A phenylalanine on a helix of the target, a YCII-related domain-containing protein from the Terrabacteria group, stood out in this site because a leucine and a tyrosine from the starting nanobody's CDR3 both rested on it. All structures and binding effects here were model predictions, and experiments might show otherwise.

Target sequence: MPSWIYLLHPPRPDFAATMTDEESTVFGEHFAYLQQLLADGVLVLAGPTLGTVNTGIAVFEAPDEAAARAVMEADPTIVHGVVTGELREMRVSLLRGRD

Starting nanobody: DVQLVESGGGLVQAGGSLRLSCAASGFTFSKYVMYWGRQAPGKGREWVSFIGPGGTFTAYASSVKGRFTISRDNAKNTLYLQMNNLKPEDTALYYCAKLTVEPYGQYTESWGQGTQVTVSS

Backbone model:
Amino acid sequence: MPSWIYLLHPPRPDFAATMTDEESTVFGEHFAYLQQLLADGVLVLAGPTLGTVNTGIAVFEAPDEAAARAVMEADPTIVHGVVTGELREMRVSLLRGRD
Amino acid sequence: DVQLVESGGGLVQAGGSLRLSCAASGFTFSKYVMYWGRQAPGKGREWVSFIGPGGTFTAYASSVKGRFTISRDNAKNTLYLQMNNLKPEDTALYYCAKLTVEPYGQYTESWGQGTQVTVSS
Repeated sequence: MPSWIYLLHPPRPDFAATMTDEESTVFGEHFAYLQQLLADGVLVLAGPTLGTVNTGIAVFEAPDEAAARAVMEADPTIVHGVVTGELREMRVSLLRGRD
Repeated sequence: DVQLVESGGGLVQAGGSLRLSCAASGFTFSKYVMYWGRQAPGKGREWVSFIGPGGTFTAYASSVKGRFTISRDNAKNTLYLQMNNLKPEDTALYYCAKLTVEPYGQYTESWGQGTQVTVSS
């Protein structure tokens, strides 16, 4: 199964420290979405980068680009327009517990 | 202090239905994602269903999708789980949980003590 990463780019530099109530609501739904992907065997890992810029990442499996894009586009943060998304195919060359 | 009190559990025959309730207090209920989780004897905890603050976003574990329906009444500070077509593998302690989004991608959870659901074959 091909592997993919999507990146979620924050709308402003201090986003993680300055979320409005509405943005926090969307990120609660985002967490639930990622939990569903993890439970369904789709998600490999997810989390934000730390520091000044907090880019969300999600590494996951999908059979082709159309399916992978559907996974990214269904993320509540993309659906509600809180962040911008970027999708790339990738190779998981090493994974703890597999290798 | 956050308080979550589950009720509505019990013993039911396979194929039956139960409706769980979770009474919430100590926080502004309508602001938070809520969820139901369960823990079967001798097994790890698993999530069952999430619901967004407005009630429009929902998510379901594949094992319960189509059989369980999560809902909330923000005026009554109450979370619900309608469980239909119950199966013996649904036997578990069911608990409701409040999800808090913390800065920098951290999440914290507050749980109730749970209500037991037992499904006999």

Numbering ran sequentially along each chain, with no antibody scheme. That phenylalanine was target Phe31. The binder's CDR2 and framework lay along the same helical face, from target Thr25 to Ala39, while CDR3 reached target Ala16 and binder Lys31 formed a salt bridge with target Asp21. Every change was made in the binder, and each mutant was compared with the incumbent, the best design up to that point.

The first mutant carried p.Ala59Tyr, at a CDR2 alanine that sat against target Gln36. With this change, the binder was predicted to grip the target worse than the starting design did. It could not be placed on the target with confidence, but a tyrosine ring may have been too large to fit so close to the helix.

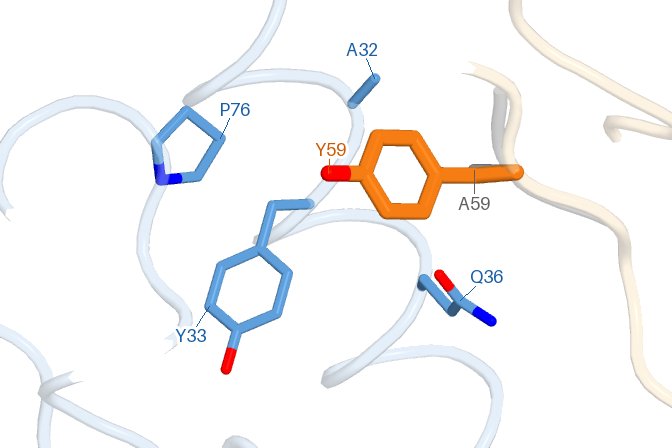
The p.Ala59Tyr mutant laid onto the incumbent's pose, with the old side chain gray, the new one orange and target Ala32, Tyr33, Gln36 and Pro76 blue. The close-ups each come from a single predicted structure, whose polar contacts are dashed; the text goes by what most predictions agree on, which may be fewer bonds.

In CDR3, p.Val101Thr replaced a valine that leaned on target Phe27. Compared with the incumbent, it was predicted to reduce affinity sharply, and no reliable binding mode emerged. Threonine has nearly the shape of valine, so the likely fault was a hydroxyl where the aromatic neighbour favored a methyl group.

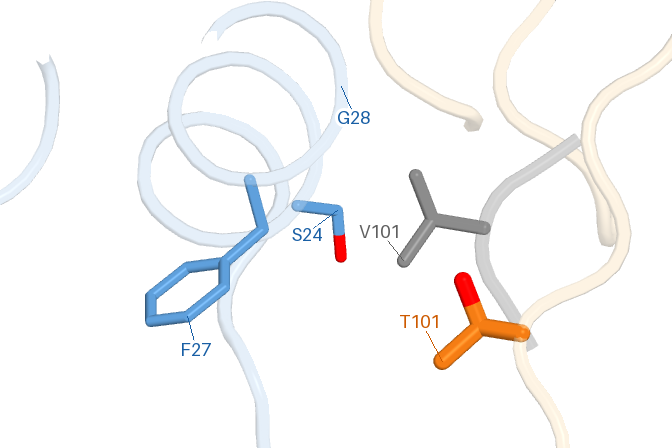
The p.Val101Thr change beside target Ser24, Phe27 and Gly28.

The next mutant combined p.Phe57Leu and p.Glu109Ser. Phe57 in CDR2 had covered target Glu29, Ala32 and Pro76, whereas Glu109 in CDR3 had only grazed target Phe31. Modelled affinity after these changes stood below that of the incumbent, and the pose was uncertain. Loss of the broad ring was a plausible cause, though neither change was tested alone.

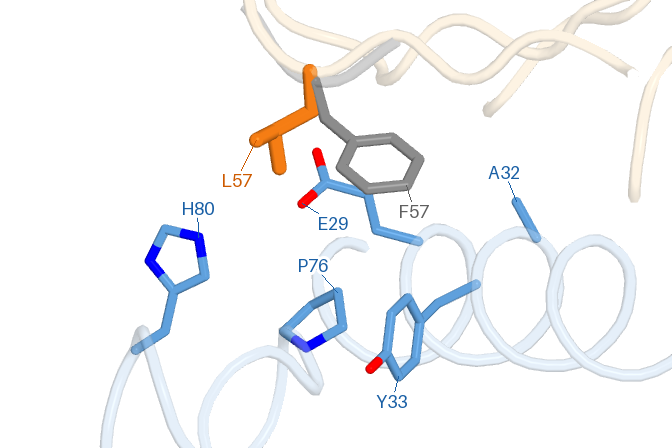
The p.Phe57Leu change, overlaid on the incumbent's pose, with target Glu29, Ala32, Tyr33, Pro76 and His80.

Two changes were then made together: p.Phe50Trp, where CDR2 met target Ala32 and Gln35, and p.Leu99Asn, where CDR3 met target Phe31. The predicted outcome for binding was a steep decline, without a dependable structure for the complex. The larger ring might have crowded the helix, the polar amide might have spoiled a hydrophobic contact, or both.

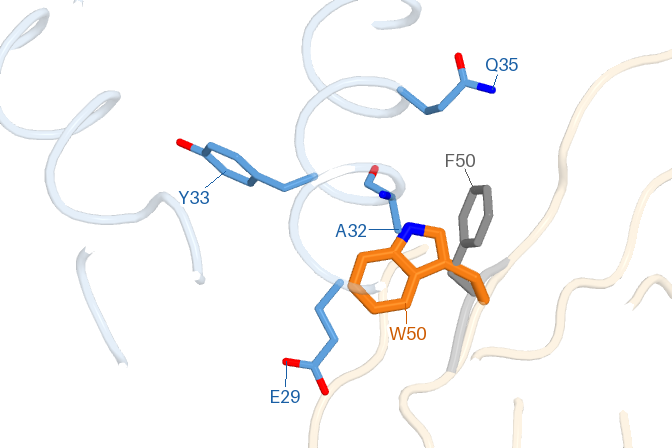
The p.Phe50Trp change, overlaid on the incumbent's pose, with target Glu29, Ala32, Tyr33 and Gln35.

The pair p.Gly54Lys and p.Thr56Asp put charges at two CDR2 positions that had made no consistent contact. Following these changes, the target was expected to be bound better than by the incumbent, and both were carried forward. Lys54 still had no steady partner, Asp56 lay near the like charge of target Glu29, and binder Val101 gained a contact with target Ser24. The contacts at the changed positions did not explain the gain, and neither change could be credited separately.

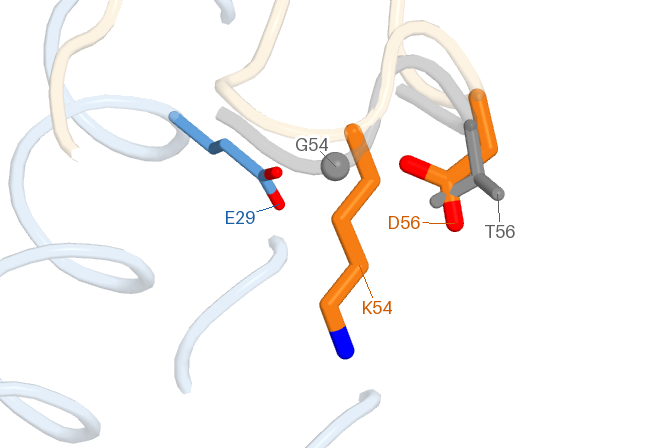
The p.Thr56Asp and p.Gly54Lys changes, shown with target Glu29.

On this new incumbent, p.Pro53Asn and p.Phe57Asn replaced two CDR2 rings. The proline had rested on target Thr25, and the phenylalanine on target Glu29, Ala32 and Tyr33. With both changes, the binder was predicted to grip the target far worse, and its placement became unreliable. Two small amides probably could not replace the nonpolar surface, and removing the proline may also have loosened the loop.

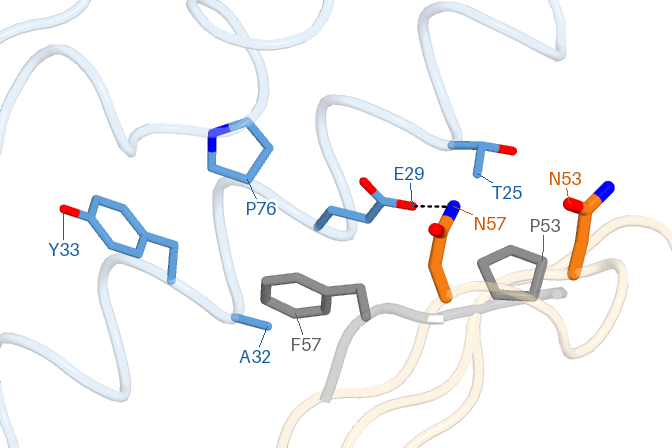
The p.Phe57Asn and p.Pro53Asn changes with target Thr25, Glu29, Ala32, Tyr33 and Pro76.

The change p.Tyr104Gly removed a CDR3 side chain that lay across target Ala16, Ala17 and Asn54. Relative to the incumbent, it was predicted to reduce affinity. The glycine formed a main-chain hydrogen bond with the backbone of target Ala16, and binder Lys31 gained a backbone hydrogen bond to target Thr25. These bonds apparently did not repay the lost ring packing.

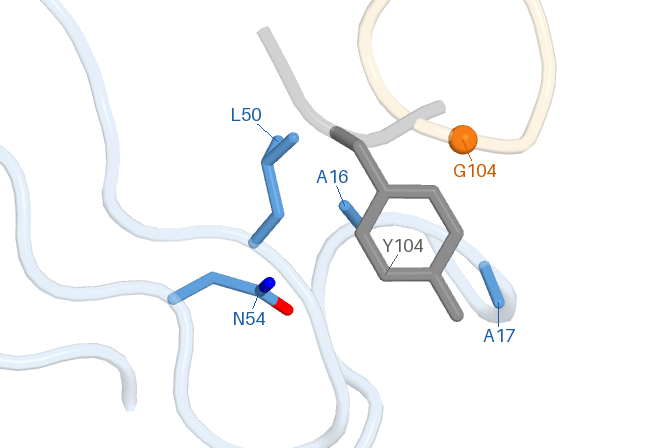
The p.Tyr104Gly change with target Ala16, Ala17, Leu50 and Asn54.

At the same position, p.Tyr104Val exchanged that ring for a short, branched hydrophobic group. Computed affinity afterwards stood below the incumbent's. The valine only brushed target Ala16 and Leu50, which suggested that nonpolar character was insufficient without the tyrosine's reach.

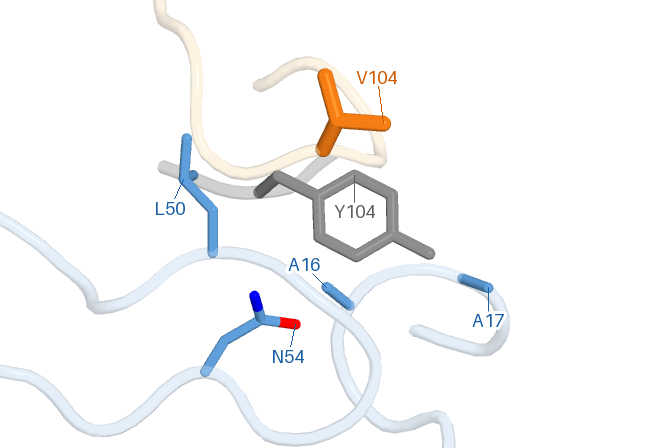
The p.Tyr104Val change beside target Ala16, Ala17, Leu50 and Asn54.

Another change was made to the tyrosine over target Ala16 and Ala17: p.Tyr104Asn. The modelled outcome for binding was a large decline. No trustworthy pose was available to inspect, but a short polar amide seemed a poor partner for two alanine methyl groups.

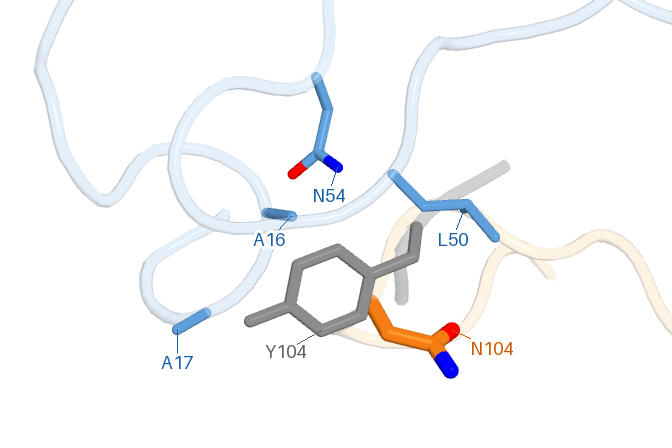
The p.Tyr104Asn change, shown with target Ala16, Ala17, Leu50 and Asn54.

One position earlier in CDR3, p.Pro103Lys replaced a proline in marginal contact with target Ala16. Following this change, the target was expected to be bound far worse than by the incumbent, and the complex was poorly defined. So light a contact hardly explained the loss. The proline may instead have held the loop in a shape that presented its neighbours to the target.

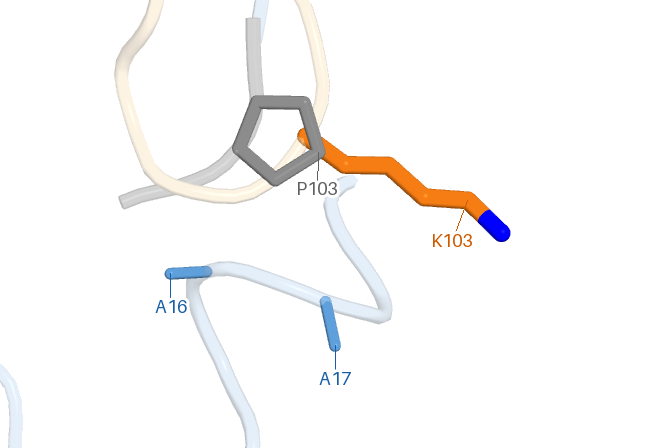
The p.Pro103Lys change with target Ala16 and Ala17.

The p.Tyr107Phe mutant lacked the hydroxyl of a CDR3 tyrosine that lay against target Phe31 and hydrogen-bonded to the backbone of target Phe27. With this change, the binder was predicted to hold the target less well. The ring kept its contact with Phe31 but the hydrogen bond was gone, so the hydroxyl appeared useful in this version of the loop.

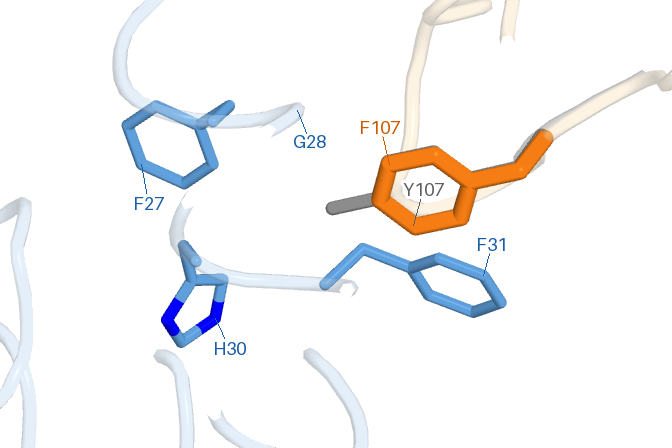
The p.Tyr107Phe change with target Phe27, Gly28, His30 and Phe31.

Two arginines entered together through p.Gly52Arg and p.Tyr104Arg. Gly52 in CDR2 had just reached target Glu29, while Tyr104 had covered target Ala16, Ala17 and Asn54. Compared with the incumbent, the pair was predicted to reduce affinity greatly and gave no convincing pose. Crowding at the former glycine or loss of the tyrosine ring could each have contributed.

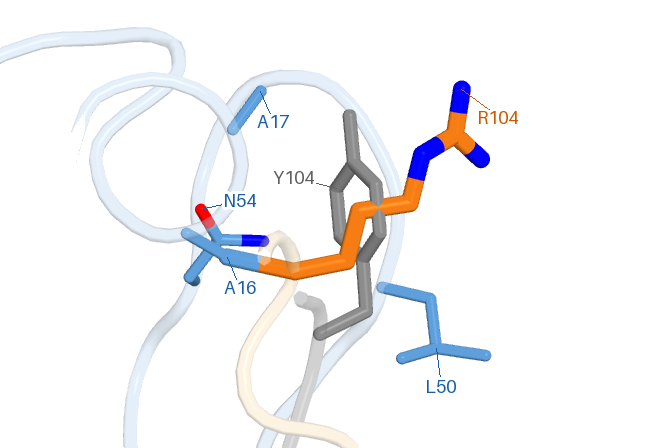
The p.Tyr104Arg change with target Ala16, Ala17, Leu50 and Asn54.

The change p.Gly105Phe added a ring at a CDR3 glycine that had skimmed target Pro48. Predicted affinity afterwards stood far above that of the incumbent, and this mutant took its place. Phe105 settled against target Phe15, Ala16, Met19, Phe27 and Pro48, probably filling a hydrophobic hollow that glycine had left open. Binder Tyr107 lost its hydrogen bond to the backbone of target Phe27, a cost that the new packing seemed to outweigh.

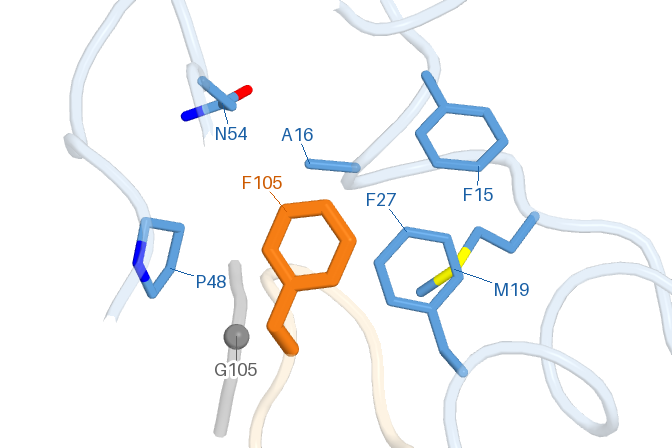
The p.Gly105Phe change with target Phe15, Ala16, Met19, Phe27, Pro48 and Asn54.

With Phe105 in place, p.Val101Gln was made at the CDR3 valine that touched target Ser24 and Phe27. The computed outcome for binding was a severe decline. Glutamine kept the contact with Ser24 but not Phe27, and binder Tyr104 lost both its backbone bond to target Ala16 and its packing against target Ala17. Binder Phe105 gained a contact with target Asn54, and Tyr107 recovered its hydrogen bond. As with threonine, a polar group seemed unsuited to this place beside Phe27.

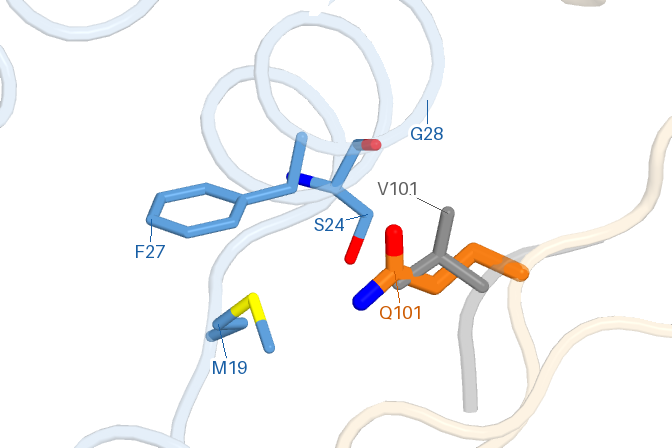
The p.Val101Gln change with target Met19, Ser24, Phe27 and Gly28.

The p.Leu99Tyr mutant enlarged the CDR3 residue that sat over target Gly28 and Phe31. Following this change, the target was expected to be bound much more weakly than by the incumbent. The tyrosine kept Phe31 and hydrogen-bonded to target Gln35, and binder Tyr107 regained its bond to target Phe27, but the contact with Gly28 disappeared. Leucine's close fit over the glycine probably mattered more than the added hydrogen bonds.

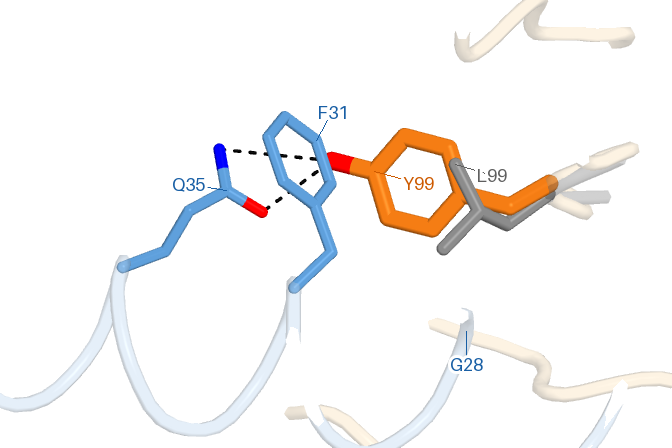
The p.Leu99Tyr change with target Gly28, Phe31 and Gln35.

In CDR2, p.Phe50Gly removed the ring that had pressed on target Ala32 and Gln35. With this change, the binder was predicted to grip the target better, and it became the incumbent. Gly50 made no lasting contact, but binder Tyr35 now met target Ala32 and framework Ser62 formed hydrogen bonds with target Asp40, while Val101 let go of target Ser24. Removing bulk may have let the nanobody seat differently along the helix. The earlier tryptophan mutant fitted that reading, although it had carried a second change.

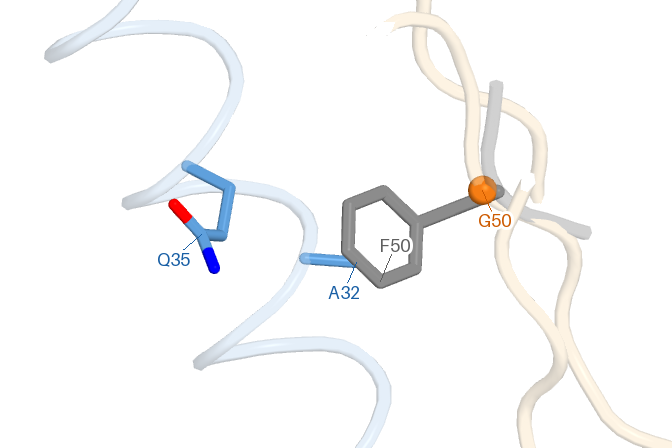
The p.Phe50Gly change with target Ala32 and Gln35.

That mutant was the best design overall. It carried p.Phe50Gly, p.Gly54Lys, p.Thr56Asp and p.Gly105Phe, had a confidently modelled interface, and was predicted to bind far better than the starting nanobody.

Final sequence: DVQLVESGGGLVQAGGSLRLSCAASGFTFSKYVMYWGRQAPGKGREWVSGIGPKGDFTAYASSVKGRFTISRDNAKNTLYLQMNNLKPEDTALYYCAKLTVEPYFQYTESWGQGTQVTVSS

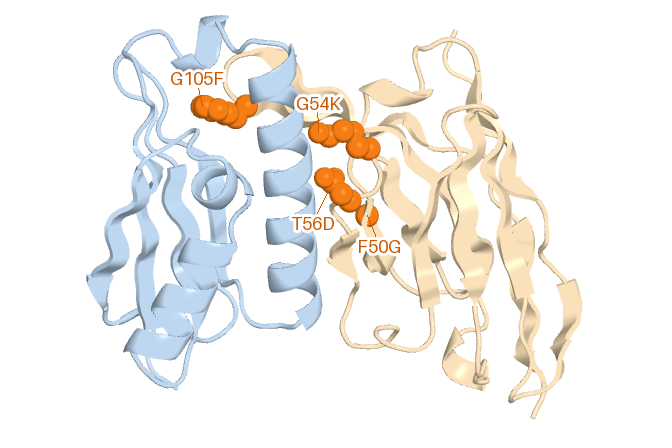
The whole final complex, with the target pale blue, the binder pale orange and the side chains that differ from the start as orange spheres.

Above all, the predictions favored close nonpolar packing from CDR3. That meant phenylalanine at binder position 105 for the patch around target Phe15, Met19, Phe27 and Pro48, valine at 101 beside target Phe27, and leucine at 99 over target Gly28 and Phe31. They also favored keeping binder Pro103, Tyr104 and Tyr107. Along the helix, small residues were preferred at binder positions 50 and 59. Support for the binder's Pro53 and Phe57 rings, and for Lys54 with Asp56, came only from paired changes.

The predictions disfavored polar side chains at binder position 101, smaller ones at 104, and tyrosine at 59 or 99. Wherever a mutant gave up close packing at 99, 101 or 104 and gained hydrogen bonds in return, its predicted affinity fell.